Q: A methionine juts from a helix of the target, a phosphopantetheine-binding protein from Xanthocytophaga. How does the starting minibinder meet it?

Target: MIQVIKDRVEYNLQHHFLIRQTRVNPEYNFNKLGLSPMEKLELLLYIEREFGIEFSEEEIHSIGTVSDLIKHTDWHYSQQHHFHEWSN

Starting binder: MSREEVDRELDALDEELEKFLSSIDDPVEAAIIKKLVREIKKKLENMSPEEAFDVVKVLERALQRVIAEKEDPAEFIRFLIKVLKYLDNQ

Backbone model:
């Protein structure tokens, strides 16, 4: 799941925010990538929709790197699908 | 960035928004979208031109995505609510 989330984040950065790198250093702050605070919000909202999750207001302010976004997305996705992942 | 540049970009957004609204089958959804955009525009009055321009560009990109991907208008409503809440909490 982590790699799938990373691929979608990189896709959105490339297609919606003019970031042309095929790989993004996950430890870079979003402003170092050139995103304004509003563009960060936009990215997070796209990820919410794509994965069917919802970030809290605190998370929206505290997610500062691509790595943060991936971890928070994976956590929410896993919580929603926890029950089904244990199914035989 | 000047207020004149923001106003021109707002006019461009309004043109695309009117086209999108005319395509919406449910008049309640269209009315909700109109109201949400109006509330966001009020917030822009209290922002620097640079910040206001960023918001307008975010709305334009989201609208273009909704149109191109033929998303349910309810998804655009959810997006606008989140933007408005974010702006209220700055």
């Amino acid at each position: 799941m982590i790699q799938v989330i990373k691929d979608r984040v990189e896709y959105n950065l490339q297609h919606h925010f003019l970031i042309r790198q095929t790989r993004v250093n996950p430890e870079y702050n979003f402003n170092k990538l050139g995103l304004s605070p509003m563009e960060k919000l936009e990215l997070l909202l796209y990820i919410e929709r794509e994965f069917g999750i919802e970030f809290s207001e605190e998370e929206i302010h505290s997610i500062g790197t691509v790595s943060d976004l991936i971890k928070h997305t994976d956590w929410h996705y896993s919580q929603q699908h926890h029950f089904h992942e244990w199914s035989n | 960035m000047s207020r004149e540049e923001v106003d021109r970009e707002l006019d461009a957004l309004d043109e695309e928004l009117e086209k999108f609204l005319s395509s919406i089958d449910d008049p309640v959804e269209a009315a909700i979208i109109k109201k949400l955009v109006r509330e966001i525009k009020k917030k822009l009055e209290n922002m620097s031109p640079e910040e206001a321009f960023d918001v307008v560009k975010v709305l334009e990109r989201a609208l273009q995505r909704v149109i191109a991907e033929k998303e349910d208008p309810a998804e655009f409503i959810r997006f606008l609510i989140k933007v408005l809440k974010y702006l209220d909490n700055q």

A: The binder's third and fourth helices surround that residue, Met38, and reach across the target's Leu41 and Leu45 to charged neighbors such as Glu42 and Arg49. Nothing here has been made or measured; all structures and binding outcomes are computed.

Q: True or false: changing the binder's serine 22 to glycine, glutamate 51 to glutamine, arginine 65 to valine and tyrosine 86 to phenylalanine strengthens predicted binding.

A: True, and this design becomes the current lead. Val65 still touches the target's Tyr46 but gives up a salt bridge to Glu50. Phe86, without the hydroxyl, trades the target's Ile60 and His61 for Pro37 while keeping Met38 and Leu41, plausibly a better nonpolar fit. Positions 22 and 51 make no lasting contact, and no single edit can take credit.

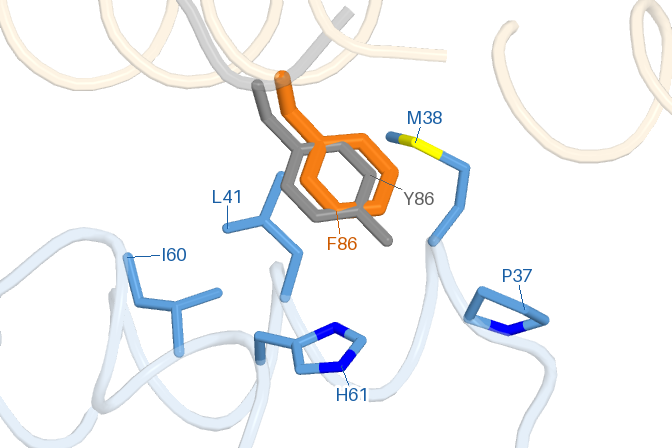
Tyrosine 86 to phenylalanine near Pro37, Met38 and Leu41, with the old side chain gray, the new orange and the target blue. In every panel, a dashed line is a polar contact in that particular model; the text counts only contacts that most of the models share.

Q: Do aspartate 54 to serine, valine 58 to arginine and valine 65 to aspartate reduce predicted affinity?

A: Yes, sharply, and no reliable complex emerges. Asp54 hydrogen-bonds to the target's Ser36, while the valines cover its Met38 and Tyr46. Putting charges against those largely nonpolar side chains may be costly.

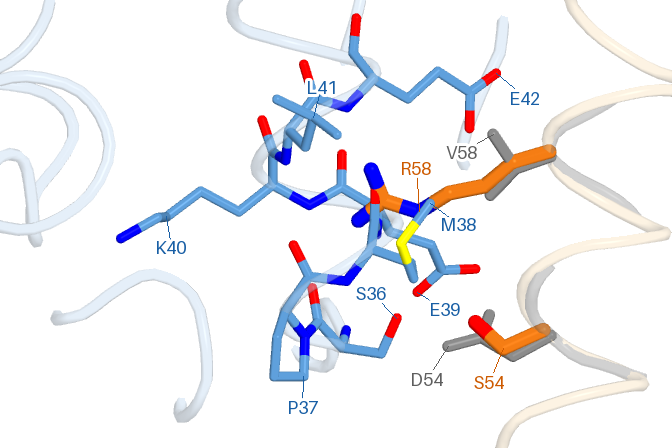
Valine 58 to arginine and aspartate 54 to serine, overlaid on the earlier pose near the target's Ser36, Met38 and Glu42.

Q: Quick check on glutamate 71 to leucine, glutamate 75 to aspartate, lysine 85 to glutamate and asparagine 89 to serine: gain, loss or wash?

A: A large predicted loss, with the binder's placement uncertain. The edits remove Glu71's salt bridge to the target's Arg49 and reverse the charge facing its Glu57; either could hurt.

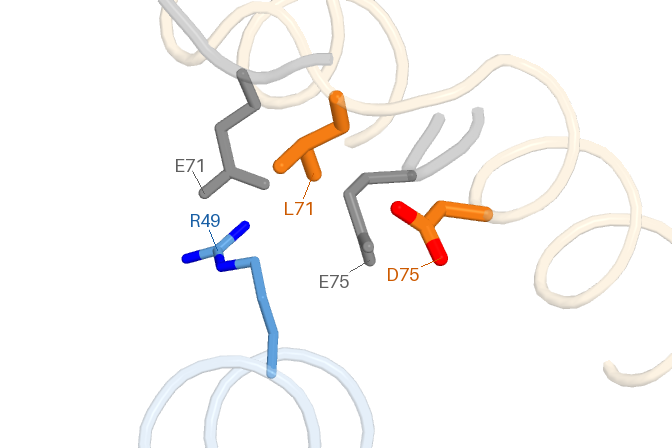
Glutamate 71 to leucine and glutamate 75 to aspartate beside the target's Arg49.

Q: Suppose I order arginine 78 to tyrosine. Should I expect better or worse binding than the current lead?

A: Better, by prediction, so it takes over. Arg78 has no stable partner, whereas tyrosine hydrogen-bonds to the target's Glu48. The binder's Lys82 also switches from the target's Glu48 and Glu54 to Glu57, so the benefit may extend beyond the new bond.

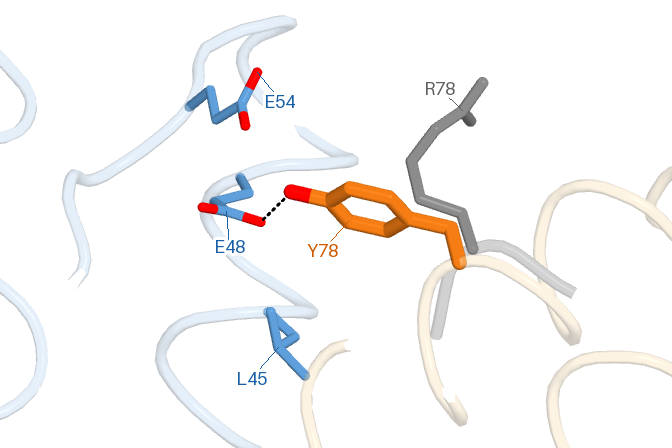
Arginine 78 to tyrosine near the target's Leu45, Glu48 and Glu54.

Q: True or false: valine 58 to alanine, tyrosine 78 to glutamine and asparagine 89 to valine improve modelled binding.

A: False; it gets much weaker. The smaller Ala58 no longer reaches the target's Glu39, Gln78 loses the bond to Glu48, and the binder's Val65 leaves the target's Tyr46. Position 89 stays peripheral. The losses may add up.

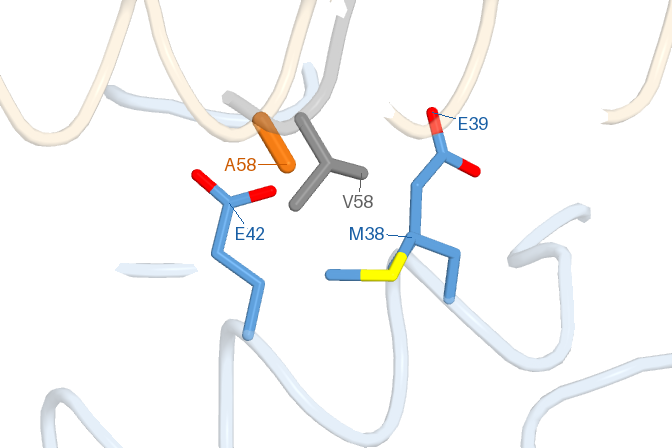
Valine 58 to alanine beside the target's Met38, Glu39 and Glu42.

Q: Does affinity fall with arginine 61 to aspartate, tyrosine 78 to arginine and leucine 87 to alanine?

A: Yes, the predicted fall is steep, and the docking becomes unreliable. Arg61 pairs with the target's Glu39 and Glu42, which would probably repel aspartate. Reverting position 78 also undoes an earlier gain, while Leu87 only grazes the target's Met38.

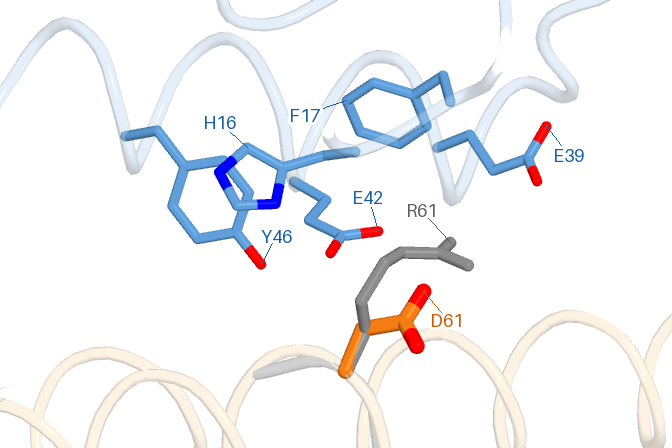
Arginine 61 to aspartate, overlaid on the earlier pose near the target's Glu39 and Glu42.

Q: Alanine 31 to glycine, glutamate 71 to tryptophan and asparagine 89 to serine: gain, loss or wash?

A: A predicted gain, and all are carried forward. Trp71, in the loop between the contacting helices, exchanges a salt bridge for packing against the target's Tyr46 and Arg49. Its broad ring suits both an aromatic neighbor and arginine's flat, charged end. The binder's Val65 also reaches the target's His16. Gly31 and Ser89 make little or no contact, so tryptophan is the likeliest contributor.

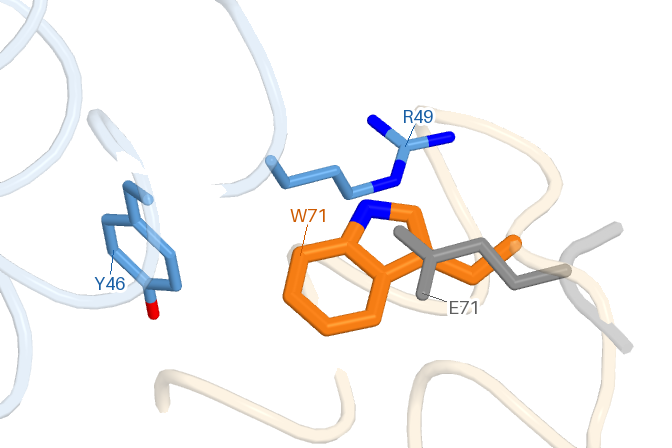
Glutamate 71 to tryptophan beside the target's Tyr46 and Arg49.

Q: Would ordering arginine 61 to tryptophan get me a better or worse binder?

A: Far worse in the prediction, which yields no trustworthy arrangement. Arginine lies against the target's His16 and Phe17 while bridging to Glu39 and Glu42. Tryptophan offers surface but no charge, suggesting that this spot needs a positive, flexible side chain.

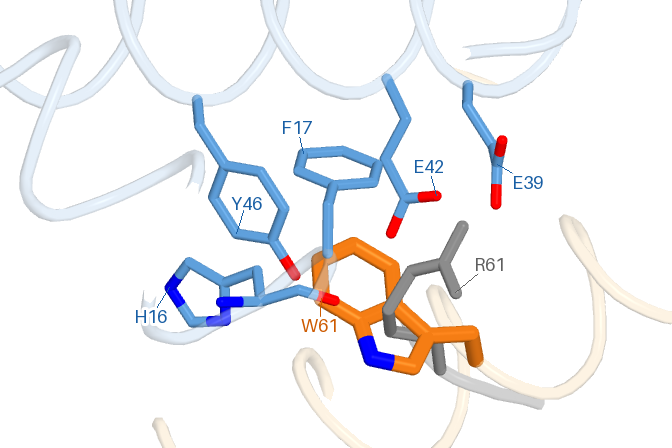
Arginine 61 to tryptophan among the target's His16, Phe17, Glu39 and Glu42.

Q: True or false: arginine 61 to tyrosine, glutamate 75 to tyrosine and lysine 85 to arginine tighten predicted binding.

A: False; it weakens greatly, leaving the complex unresolved. The tyrosines cannot form salt bridges to the target's Glu39, Glu42 or Arg49, a likelier problem than Arg85, which keeps its charge.

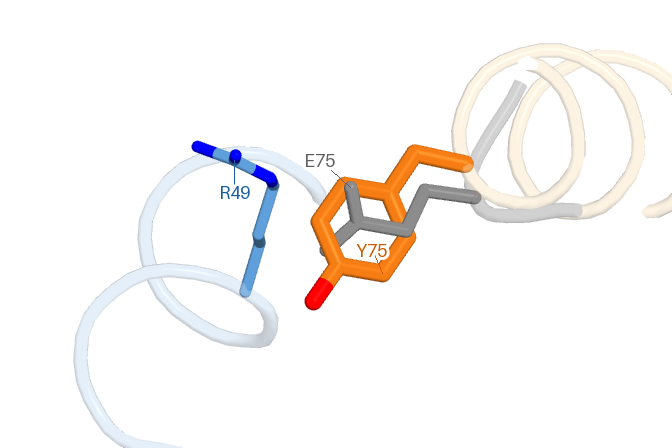
Glutamate 75 to tyrosine, overlaid on the earlier pose beside the target's Arg49.

Q: Does tryptophan 71 to leucine lower affinity?

A: Yes, the computed drop is large. Leucine still touches the target's Arg49 but misses Tyr46. The binder's Glu75 also loses Arg49, and its Val65 loses His16. Being hydrophobic seems insufficient here; the large ring may steady its neighbors too.

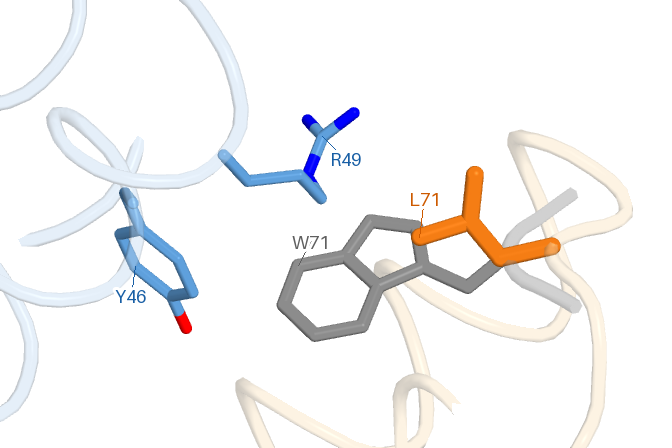
Tryptophan 71 to leucine beside the target's Tyr46 and Arg49.

Q: Gain, loss or wash for arginine 61 to tyrosine, valine 65 to serine, lysine 82 to arginine and valine 83 to arginine?

A: A heavy predicted loss, without a dependable binding mode. Position 61 again loses its charge, while polar residues replace valines resting on the target's His16, Tyr46 and Met38. Arg82 stays positive, but its own effect is hidden.

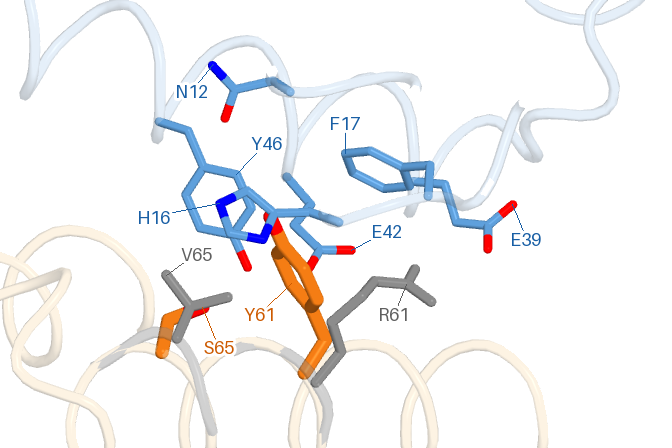
Arginine 61 to tyrosine and valine 65 to serine, overlaid on the earlier pose near the target's His16, Glu42 and Tyr46.

Q: If I order valine 58 to isoleucine, glutamate 69 to lysine, valine 83 to leucine and phenylalanine 86 to isoleucine, is that better or worse?

A: Much worse, as modelled, and where the binder sits is unclear. Lys69 puts a positive charge where glutamate pairs with the target's Arg49. The other edits all reshape the cover over its Met38, which may demand a close fit.

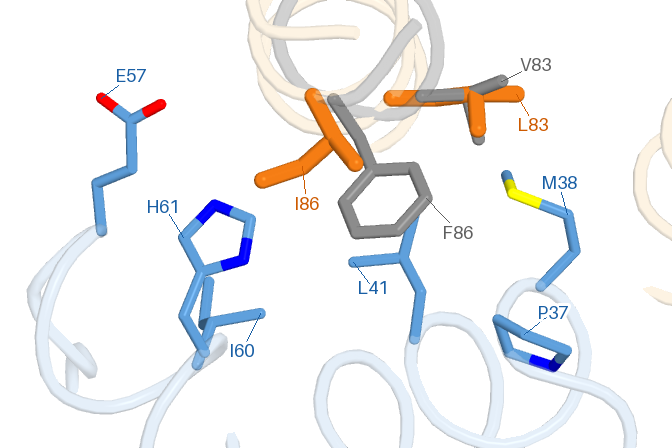
Phenylalanine 86 to isoleucine and valine 83 to leucine near the target's Pro37, Met38 and Leu41.

Q: True or false: tyrosine 78 to histidine strengthens binding.

A: False; predicted binding is essentially unchanged, and tyrosine stays. Histidine only brushes the target's Glu48, but the binder's Lys82 returns from Glu57 to Glu48 and Glu54, perhaps compensating. Tyrosine's hydrogen bond therefore looks dispensable.

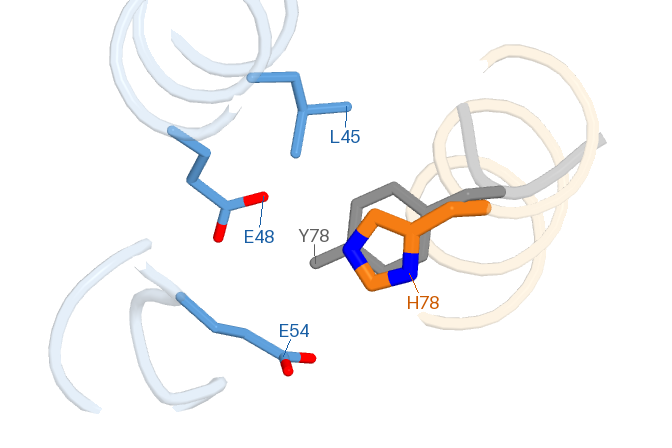
Tyrosine 78 to histidine near the target's Leu45, Glu48 and Glu54.

Q: Do valine 58 to methionine, valine 65 to alanine, glutamate 75 to aspartate and serine 89 to alanine reduce affinity?

A: Yes, it is predicted to decrease. Asp75 keeps the bridge to the target's Arg49, but Met58 loses Glu39 and Ala65 scarcely reaches His16 or Tyr46. The binder's Asp54 and Val55 also lose the target's Ser36 and Met38, suggesting that the third helix sits less snugly.

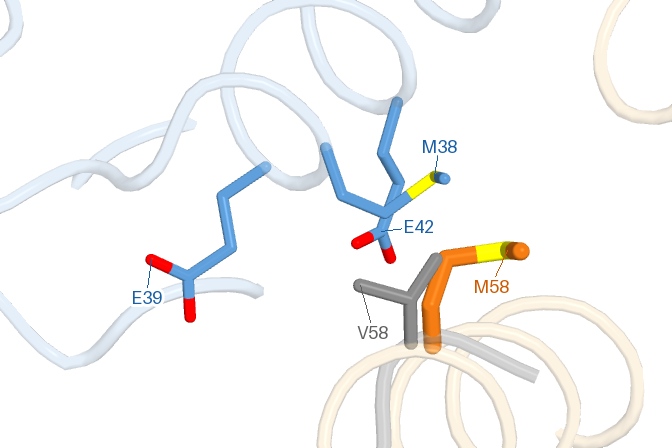
Valine 58 to methionine beside the target's Met38, Glu39 and Glu42.

Q: Valine 58 to tyrosine, tyrosine 78 to histidine, lysine 85 to leucine and phenylalanine 86 to tyrosine: gain, loss or wash?

A: A large computed loss, with no convincing complex. His78 is tolerated alone, so suspicion falls elsewhere: Tyr58 may crowd the target's Met38, Leu85 cannot bridge to Glu57, and Tyr86 returns a hydroxyl to a mostly nonpolar patch.

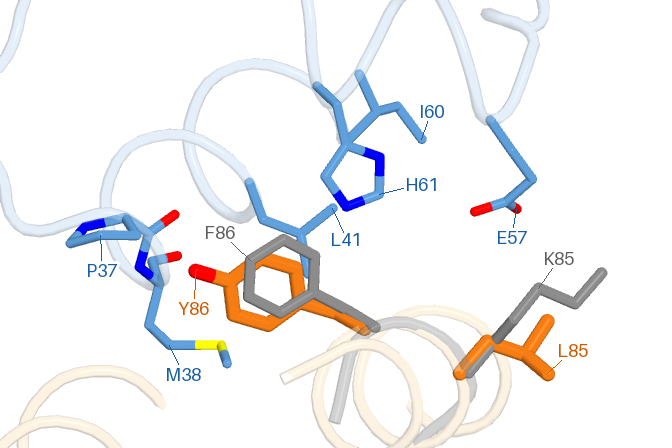
Phenylalanine 86 to tyrosine and lysine 85 to leucine, overlaid on the earlier pose near the target's Met38, Leu41 and Glu57.

Q: Is a variant with lysine 70 to glycine, tryptophan 71 to leucine, glutamate 75 to aspartate and phenylalanine 79 to arginine a better or worse one to order?

A: Far worse, by prediction. Leu71, already costly alone, hardly meets the target's Arg49, and Gly70 and Asp75 lose touch with it. Arg79 still lies on the target's Leu45 but brings a like charge near Arg49.

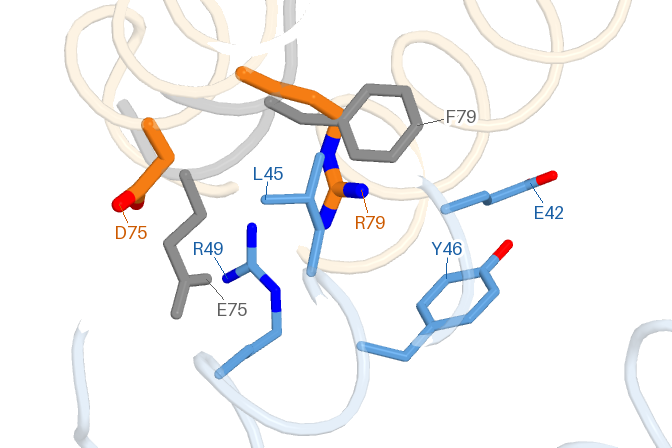
Phenylalanine 79 to arginine and glutamate 75 to aspartate near the target's Leu45 and Arg49.

Q: Which design comes out best overall?

A: The one that introduces Trp71, with far better predicted binding than the start and a confidently modelled interface.

Its sequence: MSREEVDRELDALDEELEKFLGSIDDPVEAGIIKKLVREIKKKLENMSPEQAFDVVKVLERALQVVIAEKWDPAEFIYFLIKVLKFLDSQ

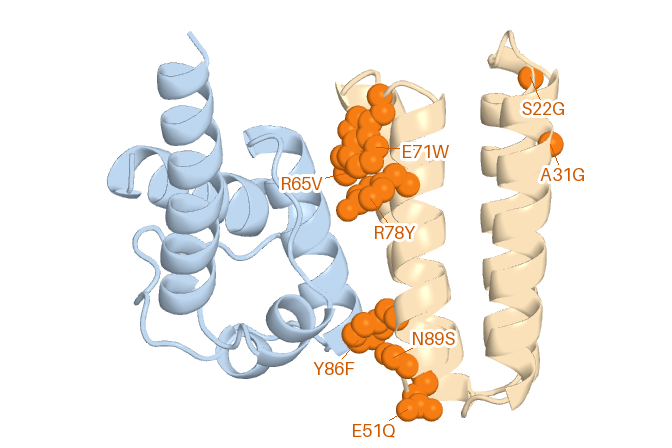
The final complex, with the target pale blue, the binder pale orange and side chains that differ from the start as orange spheres.

Q: What does this target want from a binder?

A: The predictions favor Arg61 against the target's Glu39 and Glu42, and a large aromatic, Trp71, across its Tyr46 and Arg49. At binder position 78, tyrosine and histidine serve about equally.

With less certainty, since these positions change only in groups, they favor compact valines at 58 and 83 plus Phe86 around the target's Met38, Val65 against Tyr46, and Phe79 on Leu45. Around that core, the binder's Glu69 and Glu75 complement the target's Arg49, and its Lys82 and Lys85 complement Glu57.

They argue against losing the positive charge at 61, shrinking Trp71, resizing Val58, placing charges on nonpolar patches, and bringing like charges face to face.